Engineer: What is the target, and where does the binder sit on it?

Analyst: It is a VOC domain-containing protein, possibly just one domain of it. The site is mostly beta strand, with adjoining loops and a little helix. Every structure and binding effect here comes from computation, and none is measured.

Engineer: The target sequence is: MKSLNNLECVTLFVDDLARARAFYESVFDARPIYSDAVCSVIGLGGVMVNLLQETEALQLVQPVVPAASSAGPRMLMTIRVGDVDDACERLRQNGVDLVNGPIDRPWGRRTAAFSDPSGHMWEIAQEIPS

The starting binder, a nanobody, is: QVQLVESGGRLVQTGGSLRLSCAASGDIRFFSTMGWFRQAPGKEREFVAAISWLDGSTYYADSVAGRFTISRDNAKNTVALQMNSLKPEDTAIYYCAAKFAIPHLDGYHYWGQGTQVTVSS

The predicted pose of the binder on its target:
Amino acid sequence: MKSLNNLECVTLFVDDLARARAFYESVFDARPIYSDAVCSVIGLGGVMVNLLQETEALQLVQPVVPAASSAGPRMLMTIRVGDVDDACERLRQNGVDLVNGPIDRPWGRRTAAFSDPSGHMWEIAQEIPS
Amino acid sequence: QVQLVESGGRLVQTGGSLRLSCAASGDIRFFSTMGWFRQAPGKEREFVAAISWLDGSTYYADSVAGRFTISRDNAKNTVALQMNSLKPEDTAIYYCAAKFAIPHLDGYHYWGQGTQVTVSS
């Protein structure tokens, strides 16, 4: 195994772990596979999403300092769904305001985007036939 | 929620063999390593053996190398410890343990309740 092609974990630095935990458990309908005082980890398909209290993040990335949430988003995570409109209804029922969409994109997908409480951006997307 | 349940501990005579099993339940997709530890009365818990969930590599404490074999059965979500040529000093409670490869976390995150192995003279 010599290639860098096995993404195992995405660590999201969060400013309020309790708030982030509640959001991800409700919105993603995902119970943590691991949780302690500084992190909560969920599984999304074959990837772990590690919600890490940002005060613990410095030891992972030093000497680089993590950007503040005011720097704006630098990532967008896309989840394929079967029906974007149904997913948007579920998001609405969980009190999530969409940043954009639902909308048909010129690249052949229907998408909508939302933000978590820490500023991390997610997109839900479905293929538009033909 | 991961749970680990050991089984197979019992009384055996010196020179005998015993197979321990650990059944894992819950979301085990992301295990990086499972292993066995043991604790004899009045002593600290010590590492026995581990198996990488990713590539199947095995690791053994010097005190058990060549006598114990760790293996996994993915179809049953179990890890086993085959213990041969048992000695009285192998007497201990044997604990199954597992960890995910989570950045910033060290050591094993999940532990079973343990199973008693007693090796008589």

Numbering runs sequentially along each chain, with no antibody scheme. What touches what?

Analyst: In the binder's CDR1, F30 lies against target I33, G43, G46, V47 and M48. Binder D27 also touches I33, and R29 hydrogen-bonds to the target's G45 backbone. In CDR3, F100, I102, L105, H109 and Y110 gather around target Y34, with Y110 also bonding to the I33 backbone. Binder P103 and H104 reach target L60. This design is our first reference, and each mutant is compared with the best design so far.

Engineer: What's the binding outcome of A101Y?

Analyst: No meaningful shift is predicted. The CDR3 alanine only grazes target E8 and M48, and the much larger tyrosine does no more. Nearby, binder F100 picks up target M48 while H104 lets go of L60. The added ring seems to find nothing useful to fill, so the reference stays.

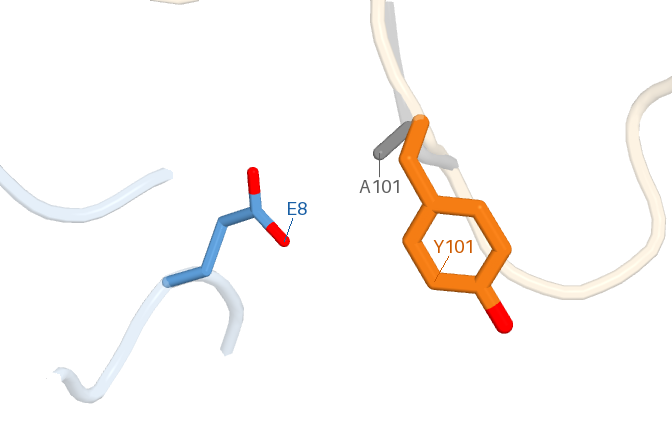
A101Y near target E8, with the old side chain in gray, the new one in orange and the target in blue. The close-ups each come from a single predicted structure, whose polar contacts are dashed; the discussion ignores those that don't recur across predictions.

Engineer: How would F30M change the interaction with the target?

Analyst: It is predicted to weaken it. Phenylalanine covers the target patch around I33, G43 and M48, whereas methionine can't be placed reliably. Glycines have no side chain and leave backbone exposed, which may suit a flat, rigid ring better than a flexible chain. F30 stays.

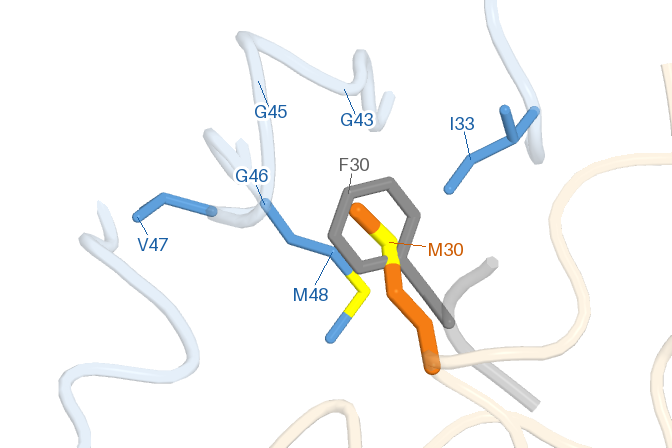
F30M with target I33, G43, G46, V47 and M48.

Engineer: Does H104N cost us anything in binding to the target?

Analyst: No cost; predicted binding holds. The CDR3 histidine touches target C39, L52 and L60. Asparagine keeps the leucines, loses C39 and hydrogen-bonds to target N50. That looks like an even trade, and we keep H104.

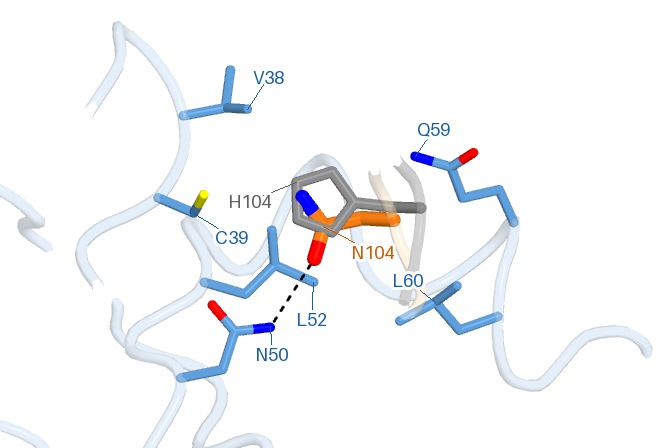
H104N with target C39, N50, L52 and L60.

Engineer: What's the binding outcome of F100I?

Analyst: A predicted improvement. The CDR3 phenylalanine rests on target I33 and Y34, while isoleucine rests on Y34 and M48. The rest of the loop adjusts too: binder I102 exchanges target Y34 for N50, and H104 loses L60. A compact, branched hydrophobe may let the loop settle better against the strands. This mutant becomes the reference.

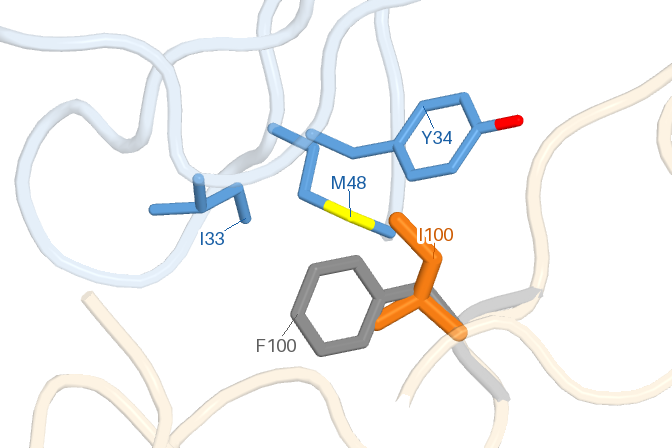
F100I with target I33, Y34 and M48.

Engineer: How would F30Y change the interaction?

Analyst: It likely wouldn't change it, according to the prediction. Tyrosine keeps the ring's contacts, adds target G45 and hydrogen-bonds to the backbone of L44 and G45. Binder I102 gains target C9, while D27 loses I33. Polar groups give up water to form such bonds, which may explain why they bring no net gain. The reference is unchanged.

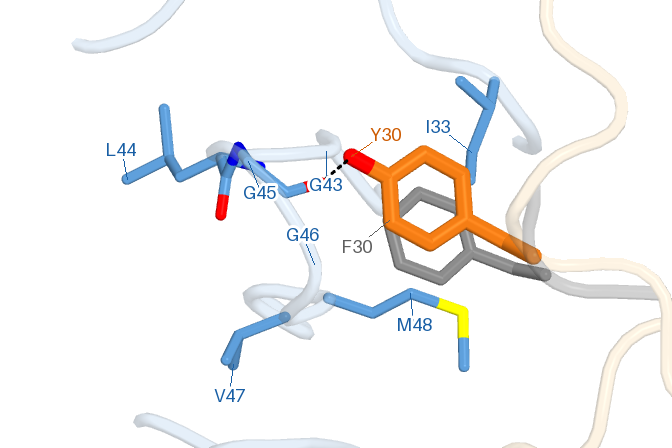
F30Y with target I33, G43, L44, G45 and M48.

Engineer: Does S32D/L54S/H109Q cost us anything?

Analyst: No, it gains predicted binding. In CDR1, S32 has no steady contact, and its replacement aspartate sits near target E8, a like charge that would normally repel. Position 54 in CDR2 stays clear of the target as either leucine or serine. In CDR3, glutamine 109 lies against target Y34 as histidine does. These contacts don't explain the gain, and no single swap can take the credit. All three enter the reference.

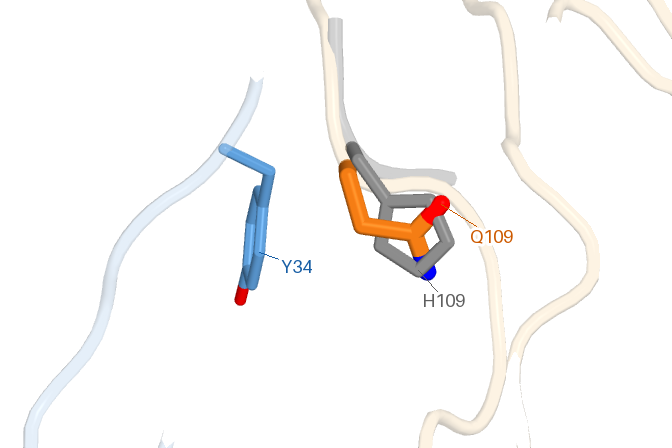
H109Q beside target Y34.

Engineer: What's the binding outcome of F30L/I102Q/H104D?

Analyst: A large predicted reduction. In the reference, F30 covers the glycine-rich patch, I102 touches target V41, M48 and N50, and H104 touches C39 and L52. None of the replacements has a dependable placement. Removing a ring while putting polar and charged groups against largely hydrophobic surface could all hurt, but this mutant can't separate those effects. We drop it.

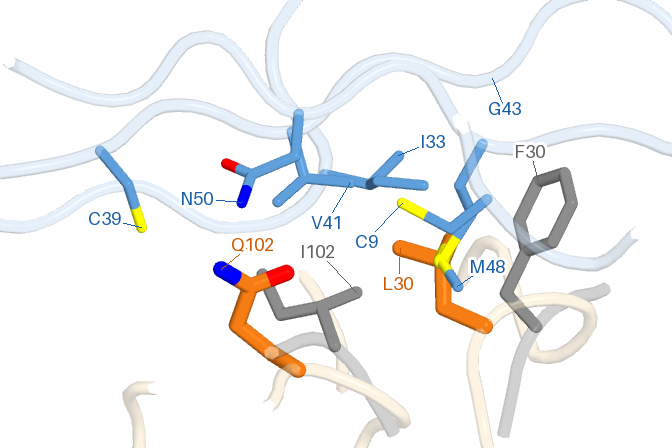
F30L and I102Q with target I33, V41, G43, M48 and N50.

Engineer: How would I102V change the interaction?

Analyst: It should strengthen it, by the prediction. Valine touches the same target residues as isoleucine, V41, M48 and N50, with one carbon fewer. The contacts alone don't show why that helps. Possibly the space is snug, and the shorter branched side chain fits with less strain. V102 joins the reference.

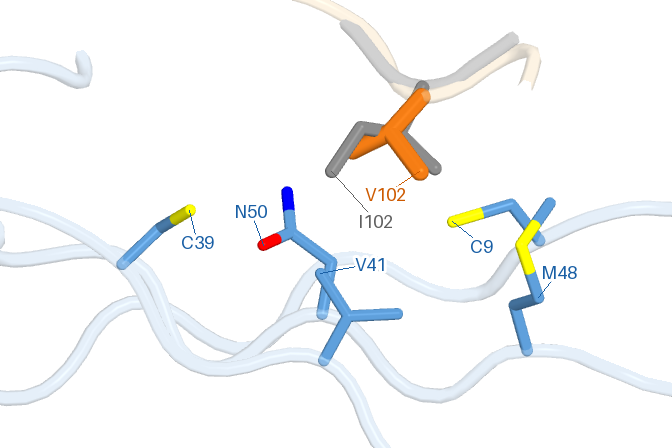
I102V with target V41, M48 and N50.

Engineer: Does Q109W cost us anything in binding?

Analyst: Yes, a great deal of predicted binding is lost. Glutamine leans on target Y34, but tryptophan makes no lasting contact. The damage spreads, as binder I100 loses target Y34 and V102 loses M48. Since the smaller histidine and glutamine both fit here, I infer that the bulky double ring disturbs how CDR3 sits. Q109 stays.

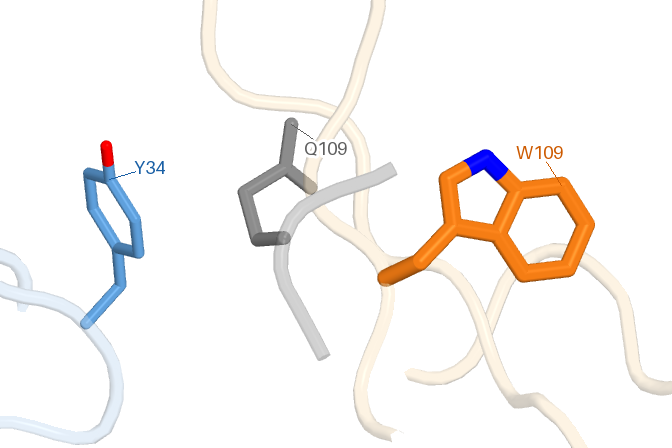
Q109W beside target Y34.

Engineer: What's the binding outcome of F30Y on the current reference?

Analyst: Again, no meaningful shift is predicted. Tyrosine still covers target I33, G43 and M48, and now touches G45 in place of G46 and V47. It hydrogen-bonds to the G45 backbone, but binder R29 loses its own bond there. One bond appears simply to replace another, so we keep phenylalanine.

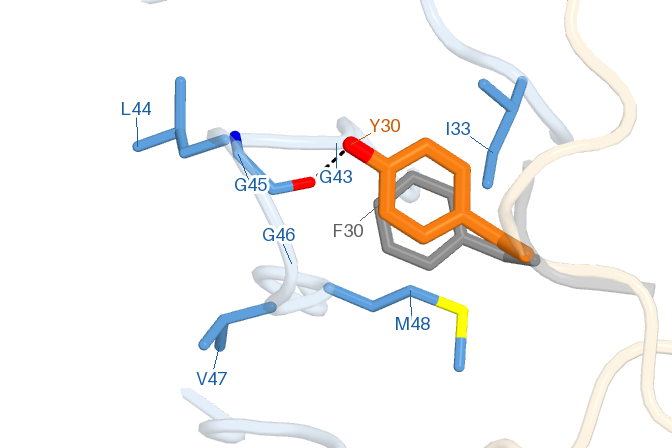
F30Y with target I33, G43, G45, G46, V47 and M48.

Engineer: How would L105V change the interaction?

Analyst: It is expected to weaken it. Both side chains touch target Y34 from CDR3, and binder I100 even gains target I33, so the contacts don't account for the loss. Valine is shorter and branches closer to the backbone, so it may cover the tyrosine less well. Trimming a hydrophobe helps at binder position 102 but not here, and L105 stays.

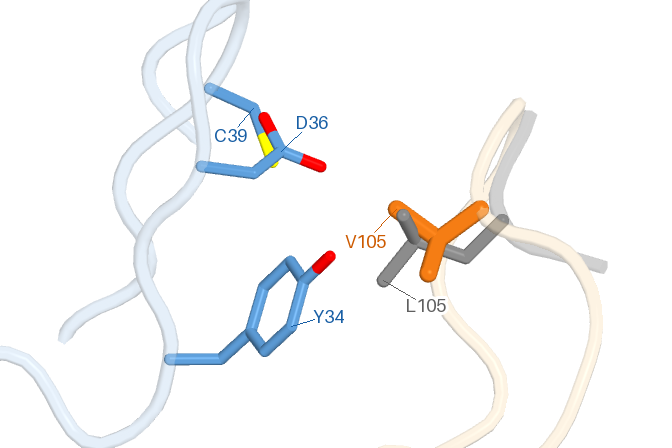
L105V with target Y34, D36 and C39.

Engineer: Does I28T/F30Y/H104L cost us anything?

Analyst: No cost; computed binding is about level. CDR1 position 28 makes no steady contact before or after. Tyrosine 30 keeps most of the ring's patch and bonds to the target's G45 backbone, while binder D27 loses target I33. Leucine 104 keeps target L52 and exchanges C39 for Q59 and L60. Small gains and losses could be cancelling, and none of these swaps is carried forward.

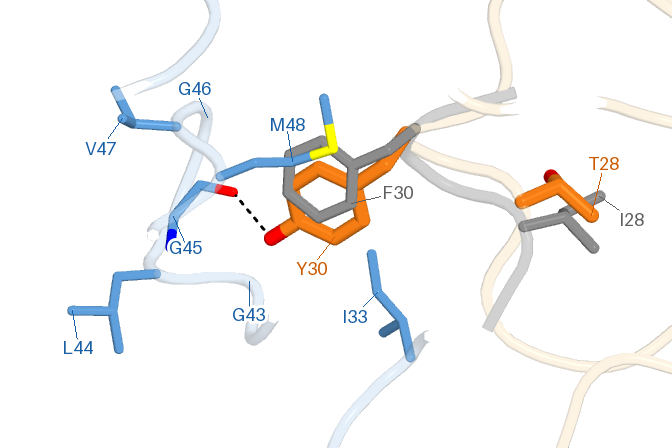
F30Y and I28T with target I33, G43, G45, G46 and M48.

Engineer: What's the binding outcome of R29T/F30L/V102W?

Analyst: A steep predicted reduction. The swaps remove the arginine that bonds to target G45, the ring beside it, and the valine fitted against target V41, M48 and N50. The model can't settle on a position for any of the new residues. Tryptophan plausibly overcrowds a spot where valine outdoes isoleucine, but CDR1 changes too, so the blame can't be assigned. The reference stands.

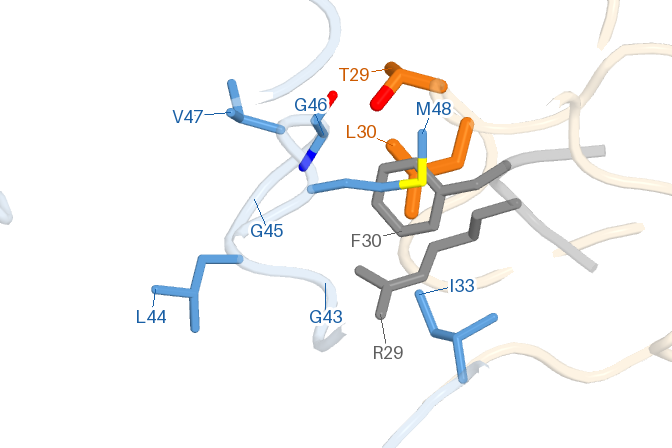
F30L and R29T with target I33, G43, G45 and M48.

Engineer: How would H104L alone change the interaction?

Analyst: It likely wouldn't; the prediction is about the same. Histidine touches target C39 and L52, while leucine touches L52, E56, Q59 and L60. Reaching toward the helix brings no clear benefit. With histidine, asparagine and leucine performing alike, this position seems tolerant of different chemistry. We keep H104.

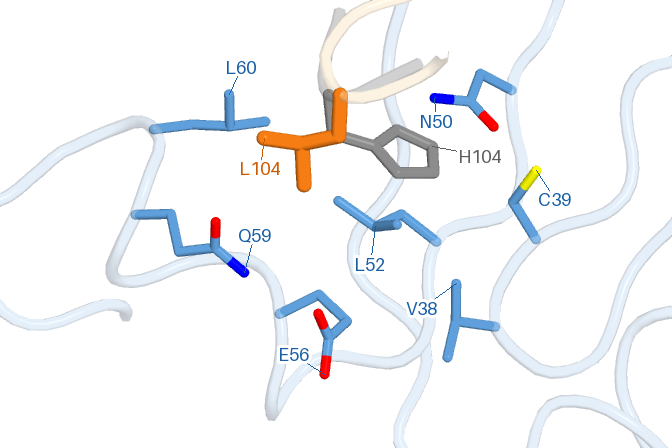
H104L with target C39, L52, E56, Q59 and L60.

Engineer: Does F30L alone cost us anything?

Analyst: Yes, predicted binding is lost. Leucine still reaches target I33, G46, V47 and M48, but misses G43, and binder R29 loses its bond to the G45 backbone. Methionine also does worse here while tyrosine holds, which suggests the patch needs an aromatic ring and not just a hydrophobe. This loss is smaller than in either triple mutant containing F30L, so their other swaps probably add harm. F30 stays.

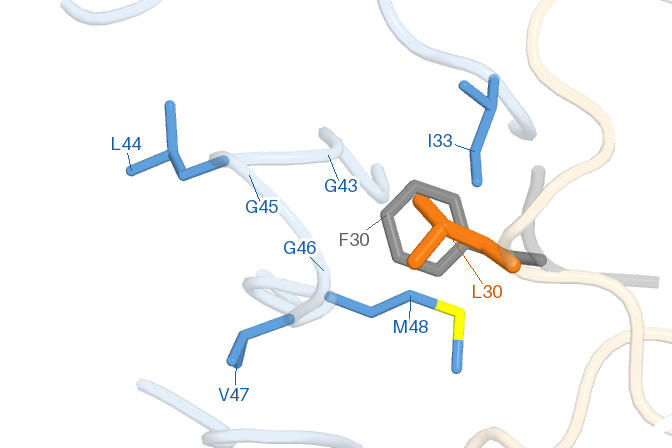
F30L with target I33, G43, G45, G46, V47 and M48.

Engineer: What's the binding outcome of I100P/P103I/Y110R?

Analyst: A large reduction is predicted. In the reference, I100 touches target Y34 and M48, P103 touches L60, and Y110 bonds to the I33 backbone. All three replacements are left without a trustworthy placement. Proline restricts the backbone, so adding one and removing another could reshape CDR3, while arginine replaces a ring with a flexible charge. We can't tell which matters most, and none is kept.

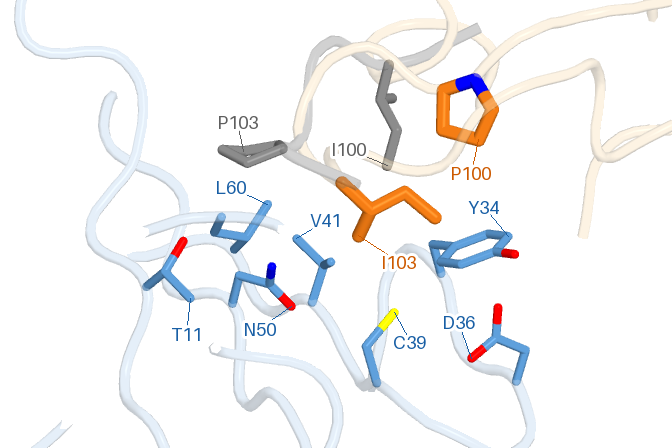
P103I and I100P with target Y34, V41, N50 and L60.

Engineer: How would F31I change the interaction?

Analyst: It is predicted to make little difference. Although this binder position is next to F30 in CDR1, neither phenylalanine nor isoleucine keeps contact with the target. That probably explains why this ring can be replaced when its neighbor's matters so much. The reference stays.

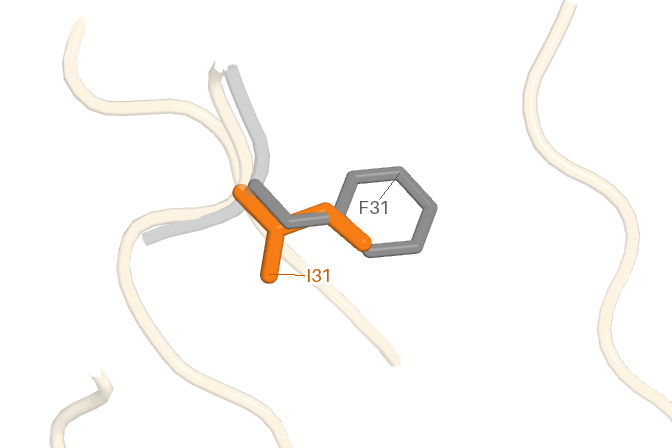
F31I, with no target residue close enough to be drawn.

Engineer: Which design comes out best overall?

Analyst: The one carrying S32D/L54S/F100I/I102V/H109Q. It is predicted to bind far better than the start, although confidence in its modelled interface is only moderate.

Its sequence is: QVQLVESGGRLVQTGGSLRLSCAASGDIRFFDTMGWFRQAPGKEREFVAAISWSDGSTYYADSVAGRFTISRDNAKNTVALQMNSLKPEDTAIYYCAAKIAVPHLDGYQYWGQGTQVTVSS

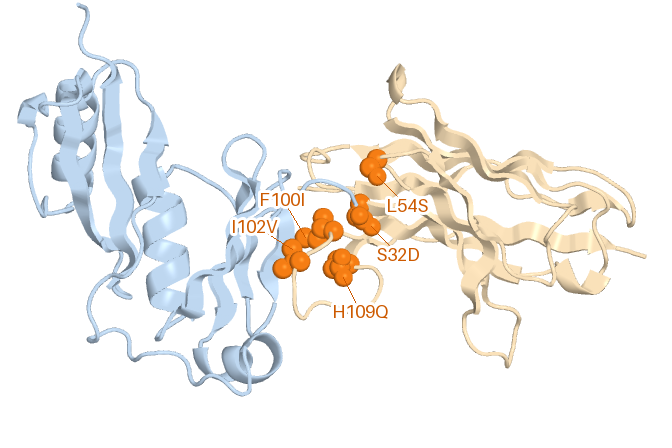
The whole final complex, with the target in pale blue, the binder in pale orange and the side chains that differ from the start as orange spheres.

Engineer: So what does this target want from a binder?

Analyst: The predictions favor an aromatic ring at binder position 30, phenylalanine or tyrosine, over the target patch of I33, G43 and M48. In CDR3 they favor compact, branched hydrophobes: isoleucine at 100 against target Y34 and M48, and valine at 102 against V41, M48 and N50. Around Y34, they prefer leucine to valine at 105 and a modest side chain such as glutamine at 109. Binder R29 and Y110 supply hydrogen bonds to the target backbone, though neither is swapped alone. Positions 31, 101 and 104 tolerate the single swaps tried.

The predictions argue against methionine or leucine at 30 and tryptophan at 109. Glutamine or tryptophan at 102 and moving the CDR3 proline also look risky, but that evidence comes only from combined swaps. Extra hydrogen bonds or contacts alone do not reliably improve predicted binding here; the fit of each side chain appears to matter more.